# Exploring a minibinder's interface with CsoR

The starting design is a 65-residue minibinder that lays two helices against the helices of CsoR, a copper-sensing transcriptional repressor from Actinomycetota.

Target sequence: MDIPQSELADVIKRLKRVEGQIGGIVRMIEDGRDCSAVVTQLAAASKALSKAGFAVVSTGMRYCSTSEDGKARELDLRELERLFLSLA

Starting design: SRAQLQEIHGLFRRRHAQYQVVESKVAALERKDPGDRDIQAAKALTNQALEDLEGLIRFVEALLA

Co-folded model of the target and the binder:
């Protein structure tokens, strides 16, 4: 089973949008903006990153299960669990 | 596709570099006002994003290996 191209294309789009969000945060800090406004924007960027990350992990797990060599890729199961809990 | 995974890998690494800049800026703010609740919240959010990106980078690298 092939990895769906549209899912990864959407992830790429989301990650490019996050770039602008983080750039805005850096400028807010440099401009001396209120720290509570900075926190609000960091939370929004973190949510967008988490959505993109979750899509990559879920899509990548399907890709791993269809690898040609029939052997599961060597993944650190503790790290994967941490990522899943953090991104969910 | 493999090409899309390679692009995502690069985007994650670039986001990680951007968050390192944010971390540096927040650290400067913390030095000026170490007990500020908003600064501590910003620090926590930034550190979590860095950890998440490091794990995501390793995950994608494992897929590409």

On the binder's first helix, Ile8, Leu11 and Phe12 cover a nonpolar patch around target Ile12, Leu15 and Val56, while Arg14 and Arg15 pair with target Glu19. The second helix runs from target Cys35 past Leu42 and Leu49 to Val57 and Leu80.

All structures and outcomes here are computed, and none has been confirmed by experiment. Each trial alters the baseline, meaning the best design so far.

## Arg37→Ala

Does Arg37→Ala compromise binding relative to the baseline?

Prediction: No, it matches the baseline and is not kept. Neither side chain at this second-helix position holds a lasting contact with the target, so the arginine probably contributes little.

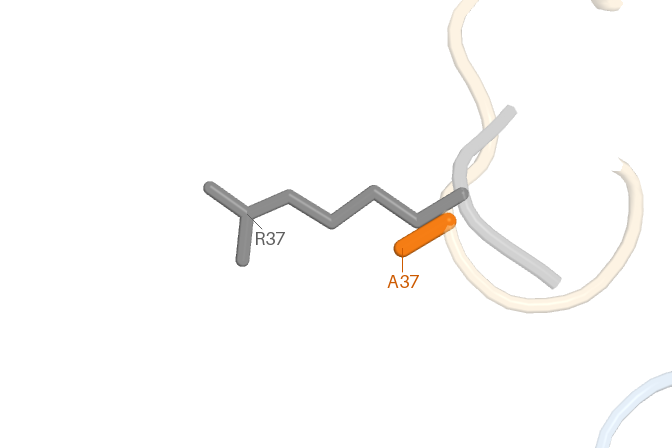
Arg37→Ala, with the old side chain gray and the new one orange; target residues, blue in close-ups, are too distant to appear here. Throughout, dashed lines are the polar contacts of just the one model drawn; the discussion ignores those that don't recur across predictions.

## Leu45→Met

Can you tell me whether Leu45→Met improves or worsens binding?

Prediction: Neither; it looks neutral, and leucine stays. Methionine preserves the second helix's packing against target Leu42 and Ala43 and also reaches Val39. Either sizeable nonpolar side chain seems to suit this patch.

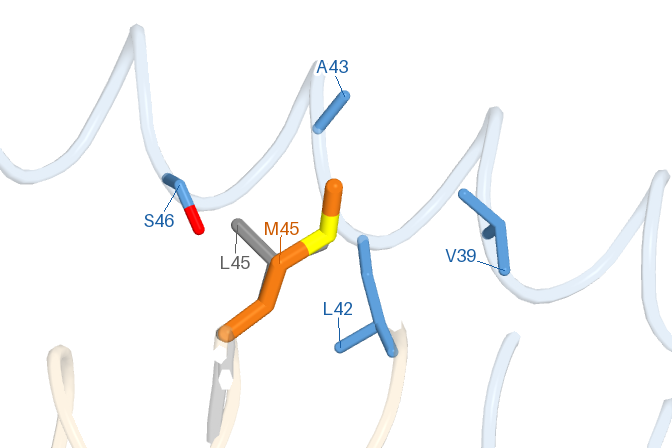
Leu45→Met beside target Val39, Leu42 and Ala43.

## Tyr19→Leu

True or false: compared with the baseline, Tyr19→Leu changes binding very little.

Prediction: True, so tyrosine remains. Both side chains reach from the first helix to target Ile22, suggesting that this contact needs neither an aromatic ring nor a hydroxyl.

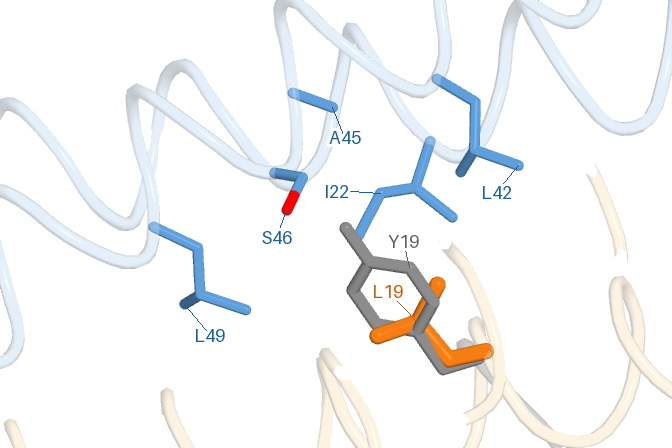
Tyr19→Leu with target Ile22, Leu42 and Leu49.

## Arg58→Lys

Does the Arg58→Lys variant bind less well than the baseline?

Prediction: No, about as well, and arginine stays. Lysine retains the positive charge on the second helix but loses the salt bridge to target Glu79, which therefore appears dispensable.

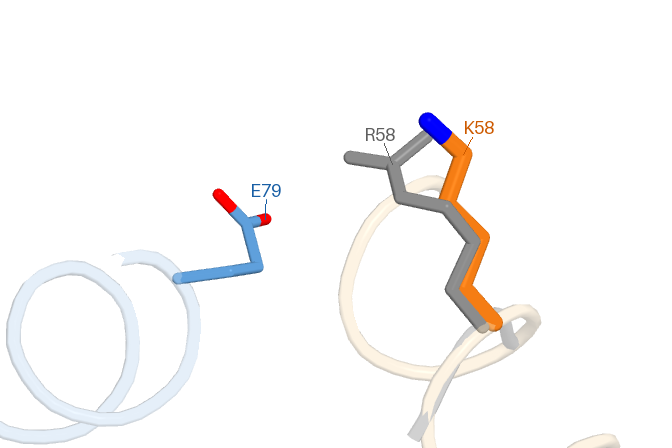
Arg58→Lys near target Glu79.

## Phe12→Pro

Does Phe12→Pro compromise binding?

Prediction: Yes, severely, and it is discarded. Phenylalanine lies against target Leu15 and Val56, whereas proline reaches only Leu15. Along the same helix, binder Ile8 loses target Val56, and binder Arg14 and Gln18 lose their polar links to target Glu19. Proline lacks the backbone hydrogen-bond donor a helix relies on, so it probably distorts the first helix as well as removing a large nonpolar surface.

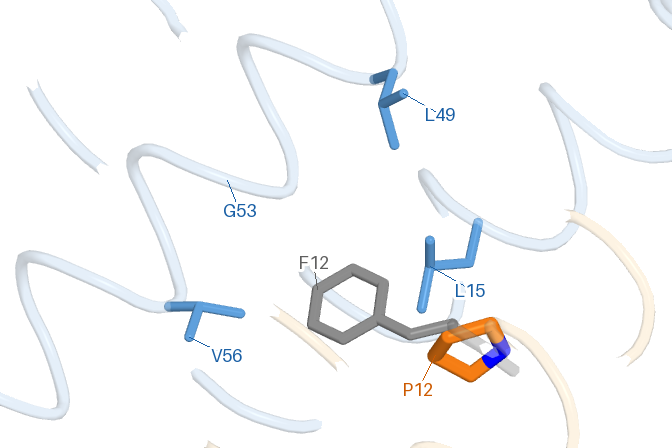
Phe12→Pro with target Leu15, Leu49 and Val56.

## Ile39→Val

Does Ile39→Val improve or worsen binding?

Prediction: Neither, so the baseline stands. Valine is one carbon smaller yet maintains this second-helix contact with target Cys35, apparently supplying all the bulk required.

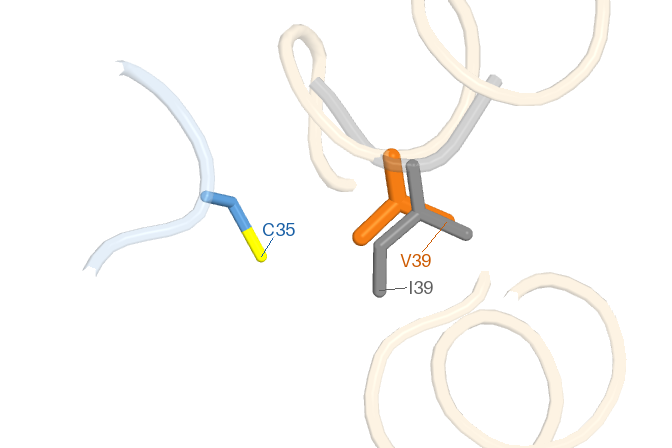
Ile39→Val beside target Cys35.

## Leu45→Ala

True or false: Leu45→Ala makes little difference to binding.

Prediction: False; binding deteriorates, and leucine is retained. Alanine gives up target Leu42 and Ala43 and only grazes Ser46. Binder Arg14 also loses its salt bridge, but that happens with the tolerated methionine too, so the missing nonpolar packing is the likelier cause.

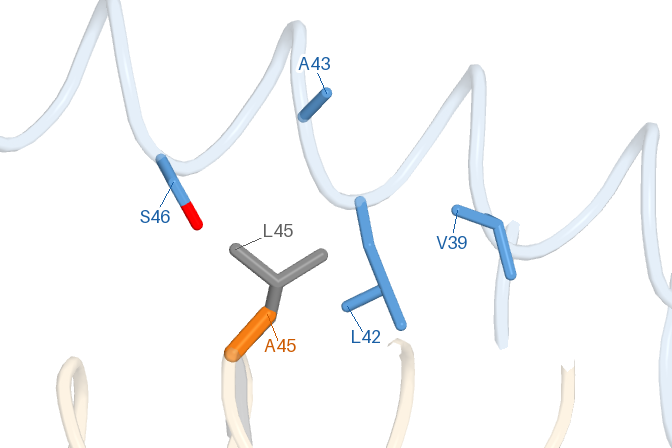
Leu45→Ala with target Leu42, Ala43 and Ser46.

## Val26→Gly

Does the Val26→Gly variant bind less well than the baseline?

Prediction: Yes, less well, and it is dropped. Valine only brushes target Ile29, and glycine has no stable partner. Binder Leu29 also loses target Ile29, although new contacts form elsewhere. These shifts do not clearly explain the result; flexible glycine may destabilize the first helix.

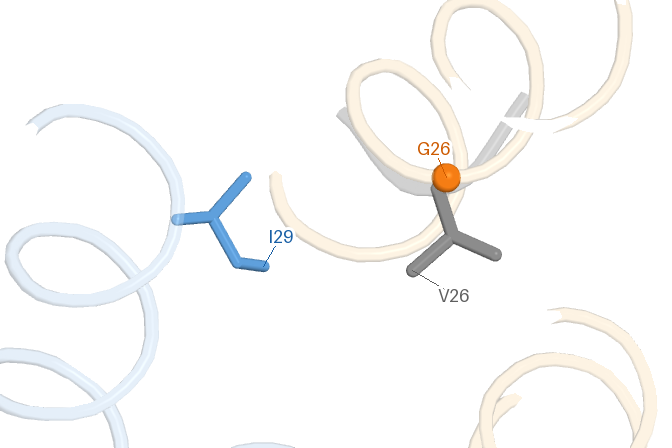
Val26→Gly near target Ile29.

## Leu53→Ala

Does Leu53→Ala compromise binding relative to the baseline?

Prediction: No, the two are about level, and leucine stays. Alanine on the second helix no longer reaches target Leu49, but binder Phe12 picks up that residue, which may compensate.

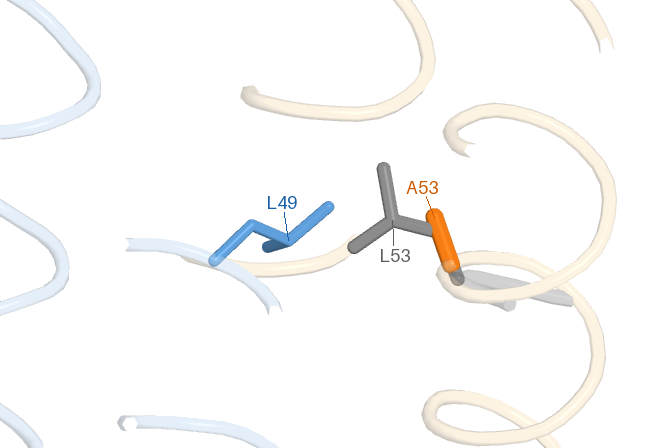
Leu53→Ala beside target Leu49.

## Ile8→Leu

Can you tell me whether Ile8→Leu helps or harms binding?

Prediction: It looks neutral and is not adopted. Leucine keeps isoleucine's contacts with target Leu8, Ile12 and Val56 while losing Val11. Similar size and nonpolar character seem sufficient here.

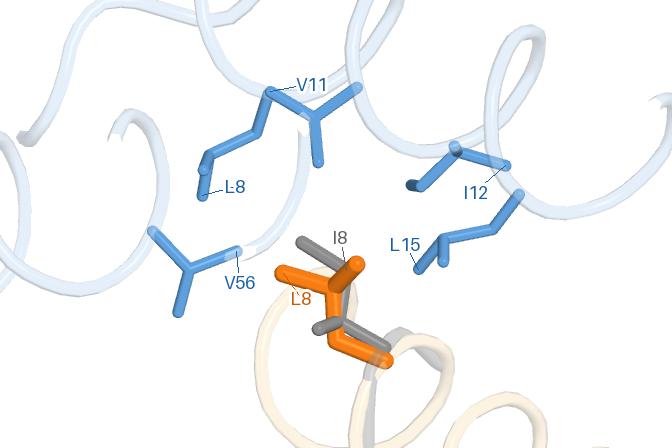
Ile8→Leu among target Leu8, Val11, Ile12 and Val56.

## Phe59→Met

True or false: Phe59→Met leaves binding much the same.

Prediction: True, and phenylalanine remains. Near the end of the second helix, methionine still meets target Val56, Val57 and Leu80, though no longer Gly60 or Leu75. A flexible nonpolar chain apparently covers enough of this surface to stand in for the ring.

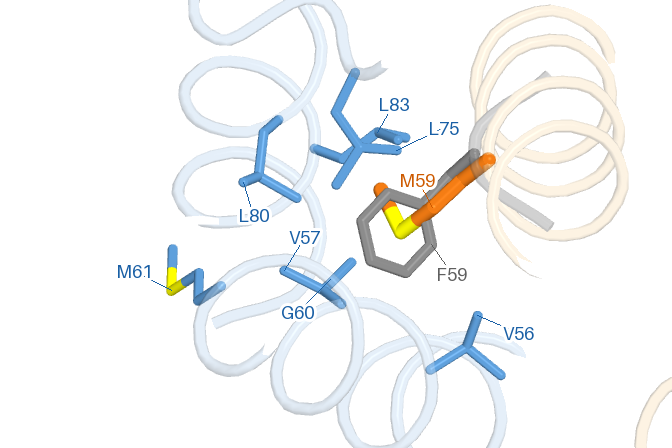
Phe59→Met with target Val56, Val57, Gly60, Leu75 and Leu80.

## Ala49→Lys

Does the Ala49→Lys variant bind less well than the baseline?

Prediction: No, it binds better and becomes the baseline. Alanine, midway along the second helix, scarcely reaches target Leu49. Lysine lies against target Ser46 and Leu49 and hydrogen-bonds to Ser50, while binder Tyr19 also gains contact with target Leu49. Lysine's long hydrocarbon stem probably fills unused space, delivering its amino group to a serine hydroxyl.

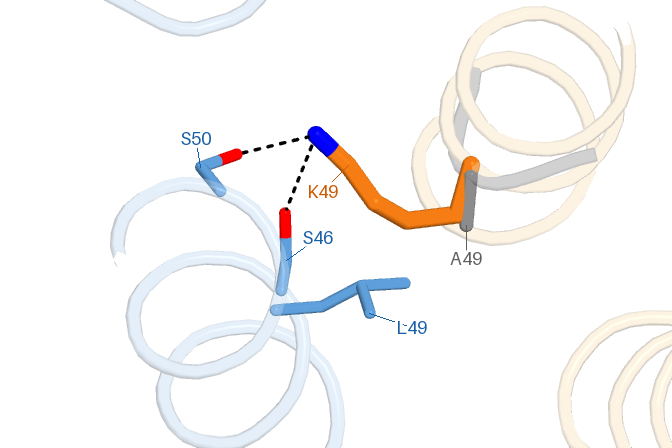
Ala49→Lys with target Ser46, Leu49 and Ser50.

## Gln48→Thr

Does Gln48→Thr compromise binding relative to the new baseline?

Prediction: No, it matches it, and glutamine stays. The shorter threonine sits at the limit of contact with target Ser86 and loses the hydrogen bond to it, suggesting that the second helix can spare this bond.

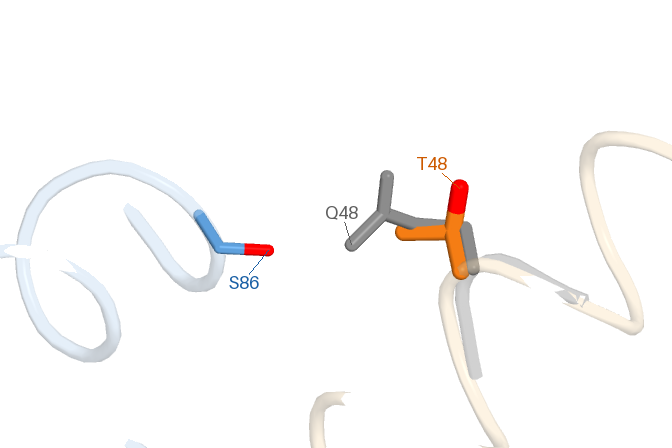
Gln48→Thr near target Ser86.

## Asp52→Arg

Does Asp52→Arg improve or worsen binding?

Prediction: It worsens it greatly and is rejected. Both residues touch target Leu87 from the second helix, but arginine hydrogen-bonds to target Ser50 instead of Ser86. Binder Gln48 also loses its bond to target Ser86, and binder Ile8 and Tyr19 lose some packing. A bulky positive side chain may crowd and repel binder Lys49, which already uses target Ser50, though size and charge cannot be separated here.

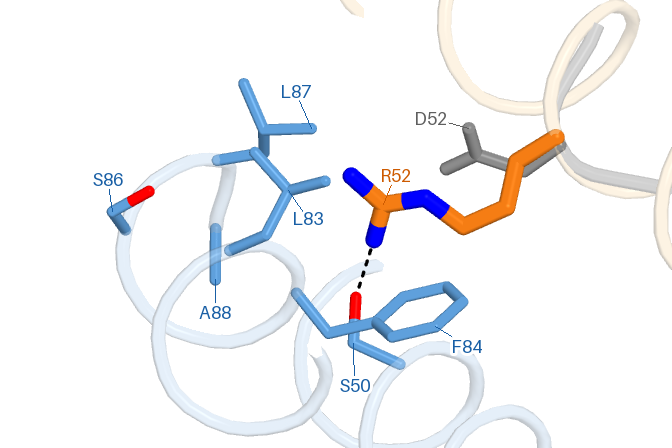
Asp52→Arg with target Ser50, Ser86 and Leu87.

## Arg15→Gln

True or false: compared with the baseline, Arg15→Gln changes binding very little.

Prediction: False; binding improves, and Gln15 joins Lys49 in the baseline. Glutamine gives up the salt bridge to target Glu19 but still rests against Val18 and Glu19, adds Ile22, and hydrogen-bonds to the backbone of target Leu15. A shorter, neutral amide may suit this partly nonpolar surface better than a charge, even though some packing is lost elsewhere on the first helix.

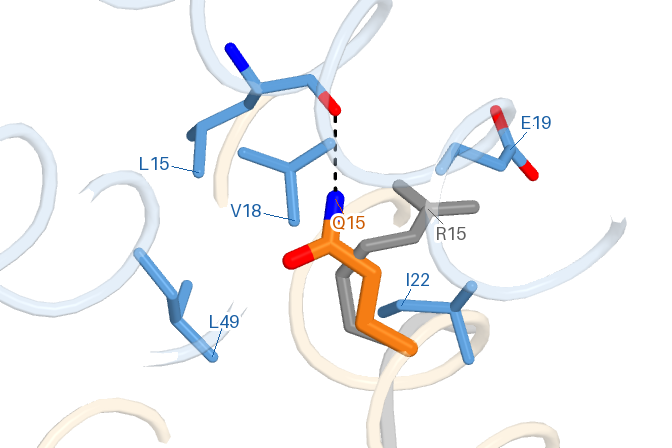
Arg15→Gln with target Leu15, Val18, Glu19 and Ile22.

## Asp38→Pro

Does the Asp38→Pro variant bind less well than the baseline?

Prediction: No, about as well, and aspartate stays. Proline keeps contact with target Cys35 and loses Ser36. Unlike binder position 12, this site is near the start of its helix, where proline is generally easier to accommodate.

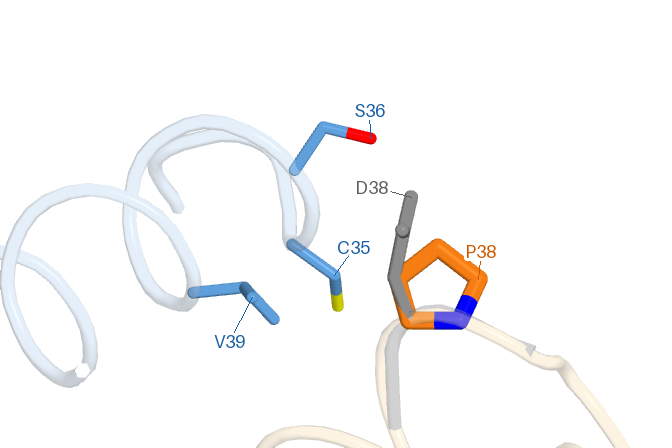
Asp38→Pro beside target Cys35, Ser36 and Val39.

## Arg58→His

Does Arg58→His compromise binding?

Prediction: No, it is comparable and is not carried forward. Histidine replaces the salt bridge to target Glu79 with a hydrogen bond. As with lysine here, the ion pair seems unnecessary.

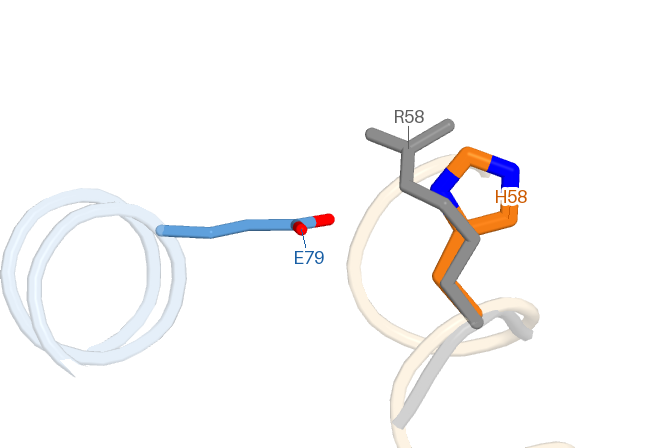
Arg58→His near target Glu79.

## The final design

The best design carries Arg15→Gln/Ala49→Lys. It is predicted to bind far better than the starting design, with a confidently modelled interface.

Final sequence: SRAQLQEIHGLFRRQHAQYQVVESKVAALERKDPGDRDIQAAKALTNQKLEDLEGLIRFVEALLA

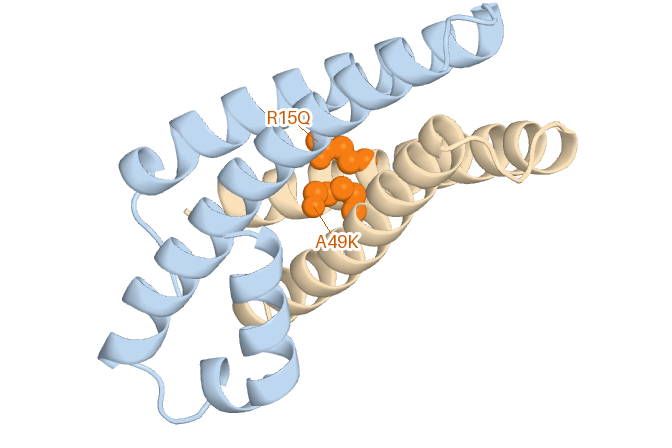
The final complex, with the target pale blue, the binder pale orange and the side chains of Arg15→Gln/Ala49→Lys as orange spheres.

## What CsoR wants from a binder

The predictions favor intact helices with substantial nonpolar side chains at binder positions 8 and 12, facing target Leu15 and Val56; at 45, facing target Leu42 and Ala43; and at 59, facing target Val57 and Leu80. Leucine is tolerated at 8, and methionine at 45 or 59. Binder Leu11 and Leu56 also line the interface but are untested.

They also favor side chains that both pack and hydrogen-bond: glutamine at binder position 15, reaching the target's backbone, and lysine at 49, reaching target Ser46 and Ser50. Individual salt bridges seem less important, since those from binder positions 15 and 58 can go without a predicted penalty.

The binder substitutions to avoid are above all proline at 12 and arginine at 52, at least alongside Lys49, followed by alanine at 45 and glycine at 26. Together they suggest preserving the first helix, keeping the Leu42 patch of the target covered, and leaving the short, acidic binder Asp52 facing target Ser86.